Editing a minibinder against a GIY-YIG nuclease family protein

The target is a GIY-YIG nuclease family protein from Laceyella putida.

Target sequence: MNDINAKLLSLPDEQKLELLNWSEQLRKKTKQGRYKRIDVVTFPTHISGVYTIINRVSGKQYIGQSTCINDRISKHRSLLSMGLHPSIQLQRDYYNLGPEAFDVVILEKVPDKKMLRQRENYWISAYKVTELYNTVRDHQRATRAHKRKQYDEQYIQGSLFDFIN

Starting binder: MSKRERLLEILDRLAARPDPDIEGGLINLKVLALIAPSSEEARRALVEAAEETLEVARRSGDPENVRDLEEFVRLAREIEAEAQ

Co-folded model of the target and the binder:
């Protein structure tokens, strides 16, 4: 145990309680601020990145990317409201559960727009296909792309590591 | 107002504009700011953690958070330098 941990444990009980309460309130605000209902949400118009539409009841997600997340979410909202969303499963759940069951979260801000597809593939590959509204084909493509990137990075790093060592 | 009190006030401002990318950093900074008066190790760690949290905030792009963390870093460095 380092000095920091010892000093933390020795803080007056009032300060430890204040830290715990402060931390809990921060986590609540961060969680609330991340999850915004799809039917009312707006985002700043300059944000590019990877987002998810989350079914709060099942935990199932639709992961996408956009150069302008605000515009993309507005399009999703319009399509879902009209019954015209291309994801049959998402459209069915939206109808059955209502718009209040669905939140939007920005998973990653990606200012370098050339990286959007790679980052989307990373996030899609992080979940099982059964957890996603994304198609099985999209999930398979993302999984292959992510494993290739990991392999290439590990191979490059491993080759440098072997050379140095 | 003391520099430590100013650090804690900055943290409260940052917590009012929640950013999930820096949440863990802010909790760590709060811990380190609370023990910094009694620990040289914590004063060093405070500067390092503040600089790391600032870099994360720059990627997030909220200019108010960046400005507040830049001030936090300056104050943390002053606290460390004055204790030496």
């Amino acid at each position: 145990m380092n000095d920091i941990n010892a000093k933390l444990l020795s803080l007056p009980d009032e300060q430890k309680l204040e830290l715990l309460n402060w931390s809990e309130q921060l986590r609540k605000k961060t969680k609330q601020g991340r999850y915004k209902r799809i039917d009312v949400v707006t985002f700043p118009t300059h944000i590019s990145g990877v987002y998810t539409i989350i079914n709060r009841v099942s935990g199932k997600q639709y992961i996408g990317q956009s150069t302008c997340i605000n515009d993309r979410i507005s399009k999703h909202r319009s399509l879902l409201s009209m019954g015209l969303h291309p994801s049959i499963q998402l459209q069915r759940d939206y109808y059955n559960l209502g718009p209040e069951a669905f939140d939007v979260v920005i998973l990653e801000k990606v200012p370098d727009k050339k990286m959007l597809r790679q980052r989307e593939n990373y996030w899609i590959s992080a979940y099982k296909v059964t957890e996603l509204y994304n198609t099985v084909r999209d999930h398979q493509r993302a999984t292959r792309a992510h494993k290739r990137k990991q392999y290439d990075e590990q191979y490059i790093q491993g080759s440098l590591f072997d050379f140095i060592n | 107002m003391s520099k430590r009190e100013r650090l804690l006030e900055i943290l409260d401002r940052l917590a009012a504009r929640p950013d999930p990318d820096i949440e863990g950093g802010l909790i760590n900074l709060k811990v380190l700011a609370l023990i910094a008066p009694s620990s040289e190790e914590a004063r060093r760690a405070l500067v390092e953690a503040a600089e790391e949290t600032l870099e994360v905030a720059r990627r997030s792009g909220d200019p108010e958070n960046v400005r507040d963390l830049e001030e936090f870093v300056r104050l943390a460095r002053e606290i460390e330098a004055e204790a030496q």

All structures and outcomes here come from computer prediction, and none has been measured in an assay.

The first mutant combines L32W and I35D, and it is predicted to weaken binding. In the parent, these helix 2 residues cover the target's N-terminal region, L32 against I4 and I35 against I4, K7 and L11. The mutant has no reliable modelled pose. Burying aspartate against greasy side chains is a plausible cost, although the bulky tryptophan could also be responsible.

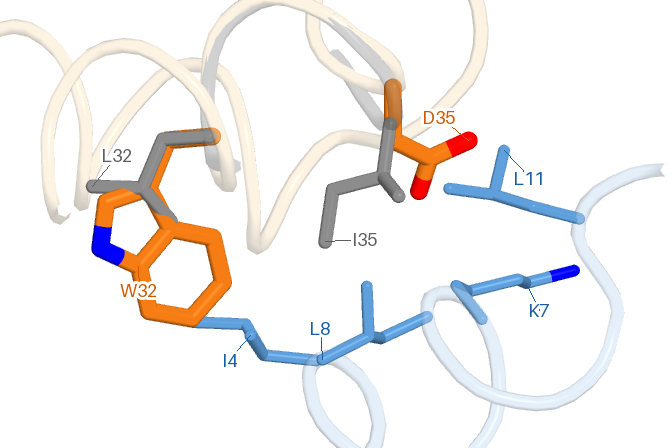
Binder edits I35D and L32W on the parent's pose near target I4, K7, L8 and L11, with old side chains gray, new ones orange and target residues blue. These views use one predicted model apiece and draw its polar contacts as dashes; the text follows the consensus of the predictions, so the two can differ.

With I27V and S60D, predicted binding is essentially unchanged. The binder's I27, in helix 2, rests on target S23 and L26, which the shorter valine only grazes. In helix 3, D60 forms a salt bridge with target K109, which serine hardly reached, while binder E23 loses its hydrogen bond to target T30. The gains and losses may cancel, or each may matter little. Neither edit is kept.

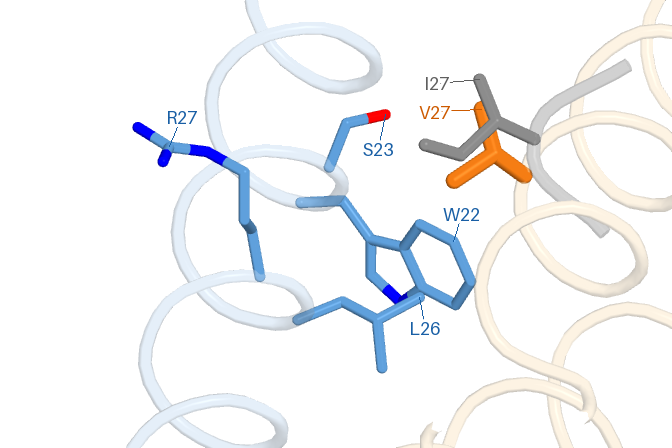
Binder edit I27V beside target W22, S23, L26 and R27.

D12A with L34E is predicted to impair binding severely. The parent's D12, in helix 1, hydrogen bonds to target W22, and its L34, in helix 2, lies against target L11 and L19. The mutant cannot be placed with confidence. Alanine cannot make that side-chain hydrogen bond, and glutamate brings charge to a leucine patch near target E18, so either edit could hurt.

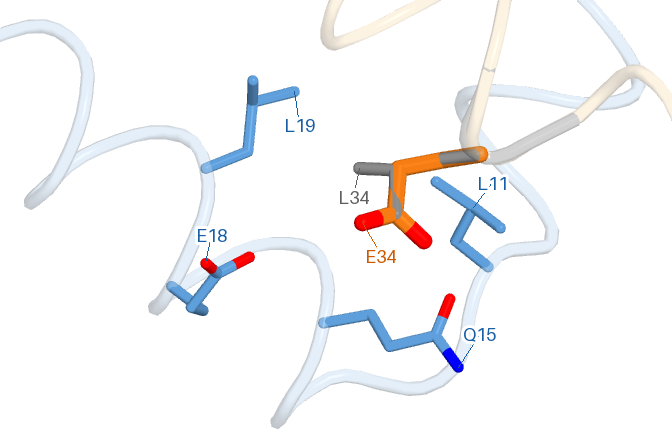
Binder edit L34E, laid onto the parent's pose, with target L11, Q15, E18 and L19.

The triple mutant R4D, P20D and K30V is expected to reduce affinity sharply. Binder R4 only brushes target Q15, but the loop residue P20 sits on target T30 and R34. Binder K30, in helix 2, lays its chain across target L19 and W22 and forms a salt bridge with E18. Valine has neither that reach nor that charge, but with three edits and no dependable pose, the blame cannot be assigned.

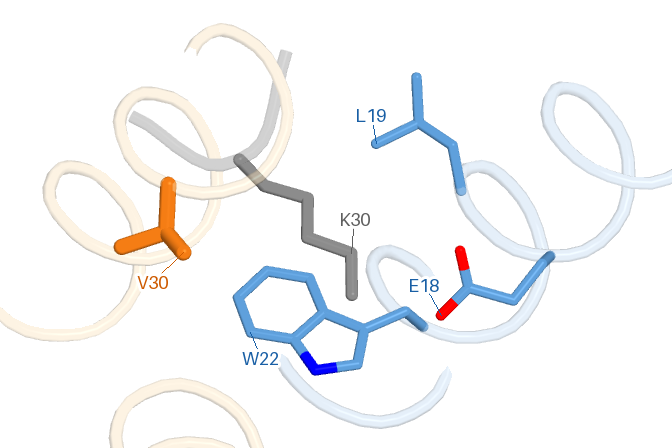
Binder edit K30V on the parent's pose, facing target E18, L19 and W22.

For K30L with A45S, predicted binding is greatly reduced, and the binding mode becomes uncertain. The parent's A45, in helix 3, has only marginal contact with target I4, so suspicion falls mainly on position 30. Leucine might seem a natural partner for target L19 and W22, but lysine offers a slender, flexible chain with a charged tip that can stay solvated. A branched hydrophobe apparently does not replace it.

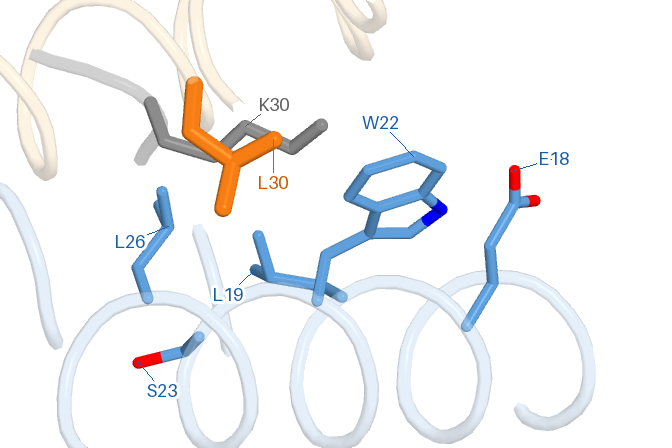
Binder edit K30L among target E18, L19, W22, S23 and L26.

Pairing D12A with L26M is predicted to weaken binding. In the parent, binder L26 in helix 2 meets the target's own L26, and D12 hydrogen bonds to target W22. No trustworthy pose emerges for the mutant. Methionine is a fairly conservative replacement, and both D12A mutants have fared poorly, which suggests that the hydrogen bond matters without isolating it.

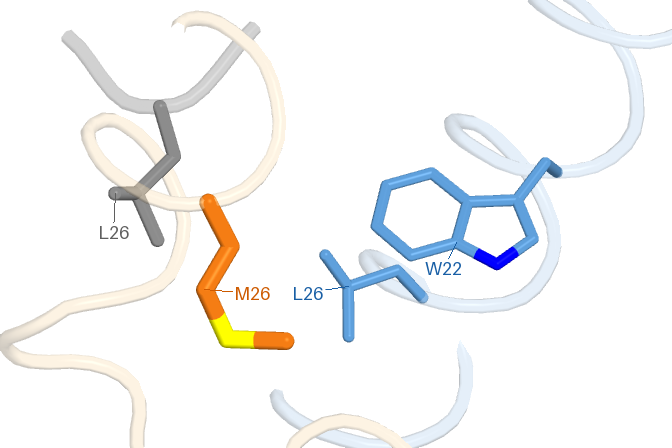
Binder edit L26M next to target W22 and L26.

P18A with N28R is predicted to improve binding, and this mutant becomes the parent. In the binder's loop, alanine keeps proline's contacts with target K29 and T30. In helix 2, N28 had no stable partner, and R28 just reaches target F163. Binder L34 also loses contact with target L11. These small changes do not explain the gain.

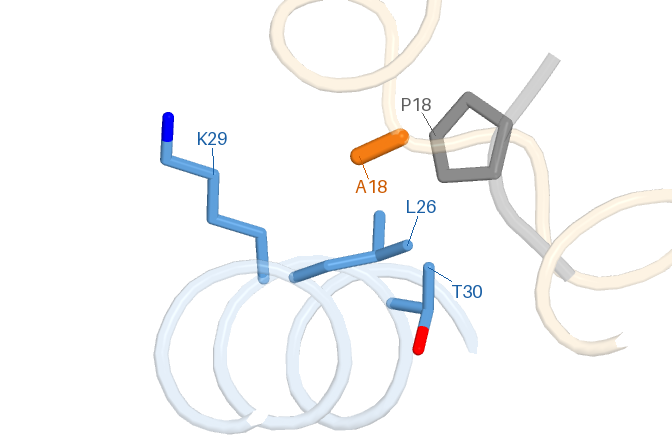
Binder edit P18A alongside target L26, K29 and T30.

A33I, L34R and I35L together are predicted to weaken binding substantially. Binder position 33 has no steady target contact before or after. R34 trades leucine's packing on target L19 for a salt bridge with E18, and L35 retains target L11 but lets go of I4 and K7. The binder shifts, picking up contacts at target W123, R56 and G59, while losing the D12 hydrogen bond to target W22 and the D21 salt bridge to target K109. The new ion pair seems poor compensation for disturbing the hydrophobic end of helix 2.

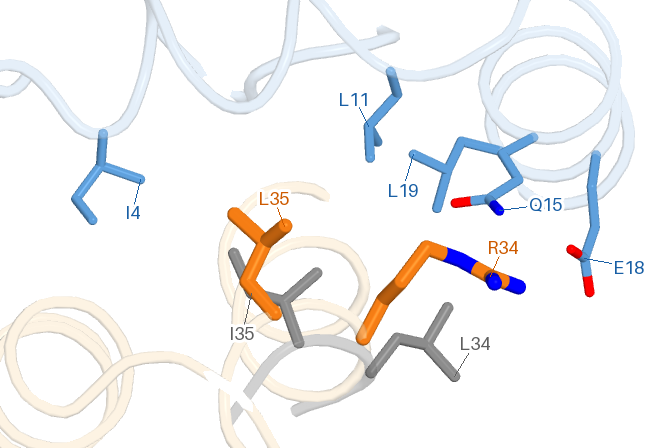
Binder edits I35L and L34R, with the parent laid onto the new pose, near target I4, L11, Q15, E18 and L19.

Predicted binding is reduced by A16P with I35V. Binder position 16, in helix 1, only skims target K29 as either residue. V35 contacts target K7 and L8, where isoleucine covered I4, K7 and L11. Binder A18 loses target K29, though V31 and A42 gain target I164 and I4. Valine may fill the site less well, or proline, lacking a backbone NH, may distort the helix and the loop after it.

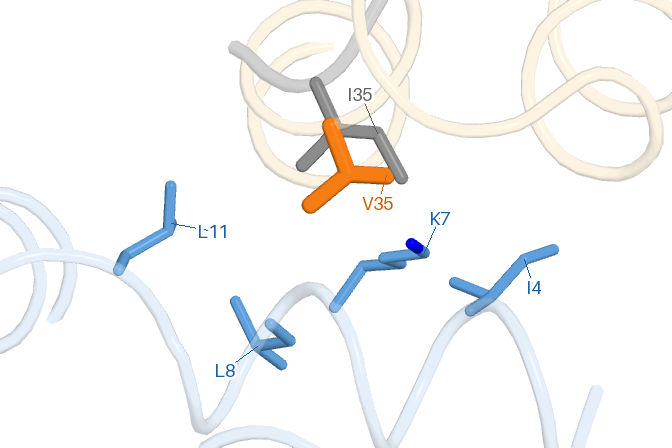
Binder edit I35V against target I4, K7, L8 and L11.

P20Q with V31A is expected to enhance affinity, and both edits carry forward. Proline leaned on target R34, whereas Q20 contacts target G33 and hydrogen bonds to the R34 backbone. In helix 2, V31 touched target L8, L19 and F163, and A31 keeps only L19, but binder L34 regains target L11. The hydrogen bond may help, or the smaller residue may let the helix settle closer.

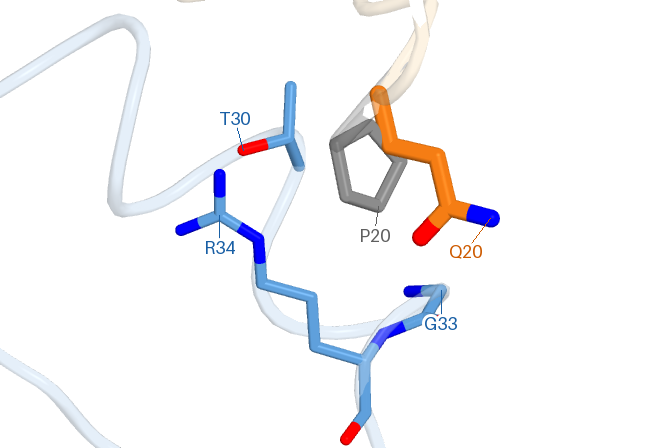
Binder edit P20Q near target T30, G33 and R34.

A15I with Q20P is predicted to strengthen binding markedly, giving a new parent. The helix 1 alanine touched only target W22, while isoleucine spans W22, Q25 and L26. Restoring P20 gives up the backbone hydrogen bond and returns to packing on target R34. The pose moves: binder D21 reaches target W123, and binder E23 and I27 reach target Y35, while E23 leaves target R27 and T30 and the two L26 residues separate. Since earlier parents already had P20, better coverage of the target helix by I15 is the likelier cause.

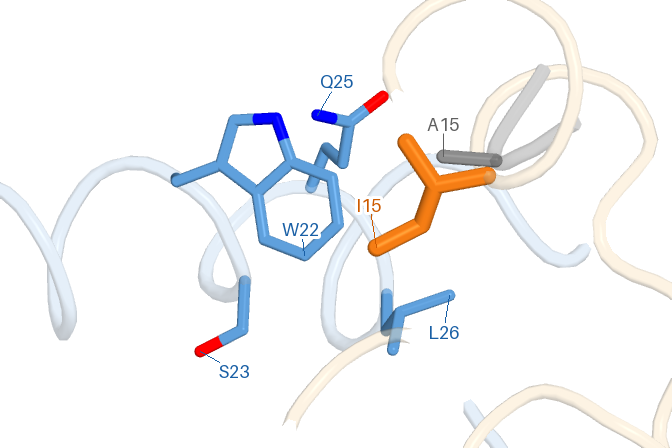
Binder edit A15I, with the previous binder laid onto the new pose, beside target W22, S23, Q25 and L26.

With E23Q, L34I and V56I, predicted binding is improved, and all three edits are kept. In helix 2, Q23 still lies on target L26 and Y35 but gives up glutamate's salt bridge to target R34, which binder D21 takes over. I34 contacts target L11 where leucine contacted L19, and binder K30 picks up L19. In helix 3, V56 hardly met target A126, whereas I56 nestles against W123, A126 and Y127, and binder E52 also gains Y127. Despite lost contacts with target E131 and from binder I27 to target Y35, this extra aromatic packing plausibly helps, though no edit is isolated.

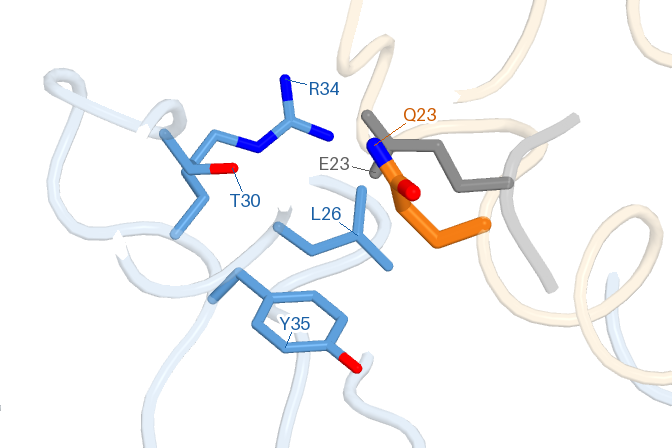
Binder edit E23Q with target L26, T30, R34 and Y35.

A16L with I27Y is predicted to impair binding strongly. Binder L16 makes firmer contact with target K29 than alanine did. The parent's I27 now sits among target S23, L26, I54, R56 and G59. Tyrosine keeps all but G59, adds W22 and hydrogen bonds to D103. However, binder I15 loses target Q25, and binder E48 and E52 lose target K128 and Y127. The large ring may prop the surfaces apart, costing helix 3 its contacts.

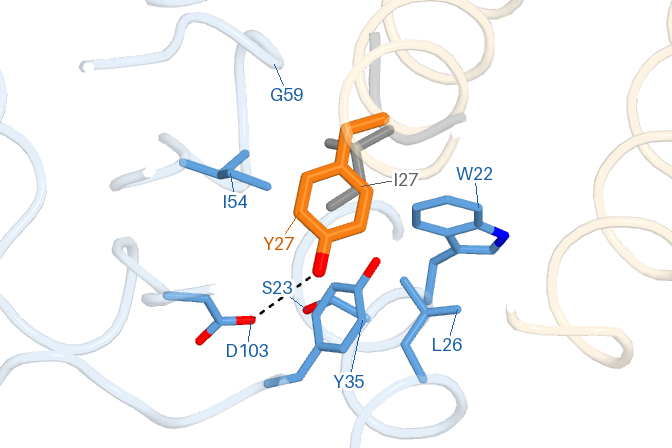
Binder edit I27Y surrounded by target W22, S23, L26, Y35, I54, G59 and D103.

A large drop in affinity is expected for I15G with K30V. Glycine abandons isoleucine's packing on target W22, Q25 and L26, leaving only faint contact with L26 and T30. V30 keeps target W22 but misses L19. Binder D21 also loses its salt bridge and Q23 leaves target L26, despite new contacts at target T30 and Y35. Both edits strip carbon from around W22, probably leaving it poorly covered, and glycine may also loosen helix 1.

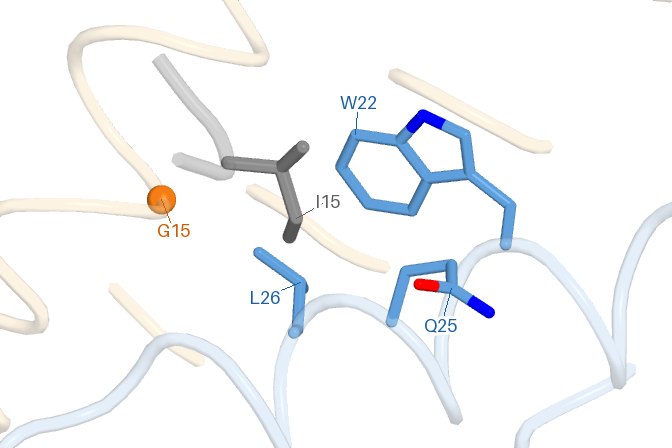
Binder edit I15G opposite target W22, Q25 and L26.

Predicted binding is much reduced with I15W and R28Q. In the current parent, R28 hydrogen bonds to target N5 and the S58 backbone and rests on G59. The mutant has no well-defined pose. Glutamine may be too short to make those bonds, and tryptophan may be too large for the space I15 fills beside target W22.

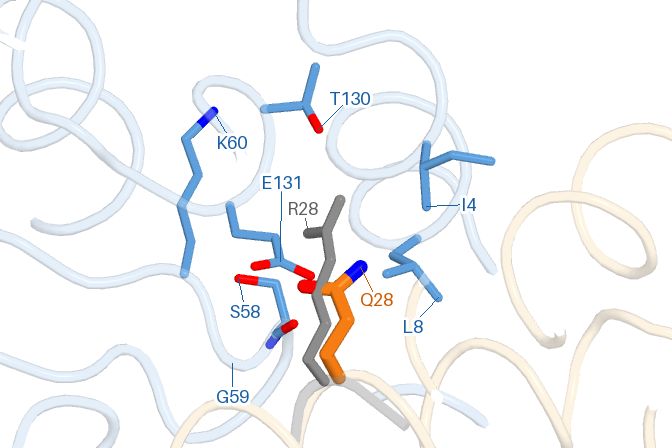
Binder edit R28Q near target I4, L8, S58, G59, K60, T130 and E131.

I15L with A18K is predicted to weaken binding considerably. The parent's I15 covers target W22, Q25 and L26, and its A18 touches target K29. The mutant's placement is too uncertain to read contacts from. Lysine beside target K29 could be repelled, and leucine branches differently from isoleucine, so either edit could be responsible.

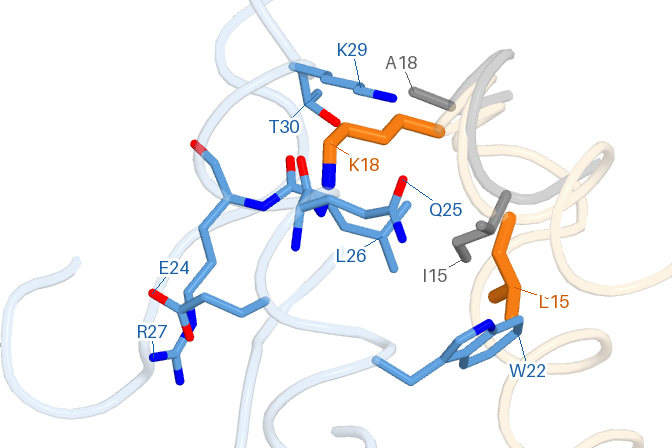
Binder edits I15L and A18K on the parent's pose, with target W22, E24, Q25, L26, R27, K29 and T30.

The best design is the parent produced by E23Q, L34I and V56I, which also carries A15I, P18A, N28R and V31A. It has a confidently modelled interface and is predicted to bind far more strongly than the starting binder.

Best design: MSKRERLLEILDRLIARADPDIQGGLIRLKALAIIAPSSEEARRALVEAAEETLEIARRSGDPENVRDLEEFVRLAREIEAEAQ

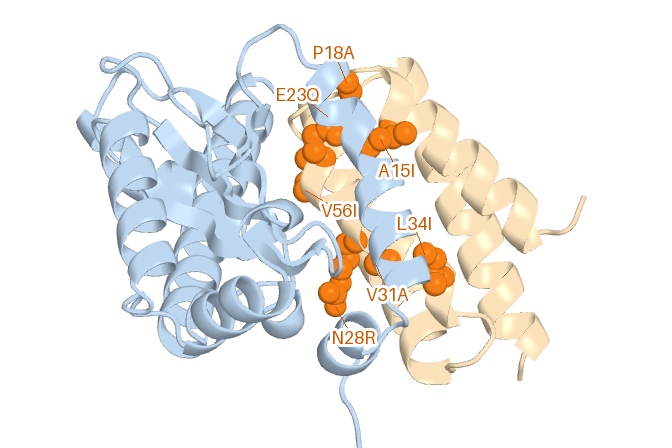
The whole complex, with the target pale blue, the binder pale orange and side chains that differ from the start as orange spheres.

The predictions favor a binder that closely covers the target helix bearing L19, W22 and L26. That means isoleucine at binder position 15, a long lysine at 30, and aspartate at 12 to hydrogen bond with target W22. Target K7, L8, L11 and L19 suit aliphatic partners, with a small A31 beside I34 and I35. Binder position 27 favors a medium aliphatic residue, and I56 suits the patch at target W123, A126 and Y127. Around this core, the favored polar contacts are binder R28 with target N5 and S58, and binder D21 with target R34.

Because edits came in groups, the cautions are inferences. The predictions argue against charge at binder positions 34 and 35, branched hydrophobes at 30, a large aromatic at 27, lysine at 18, and swapping I15 for glycine, leucine or tryptophan. A new salt bridge or hydrogen bond is not expected to help if it disrupts the surrounding packing.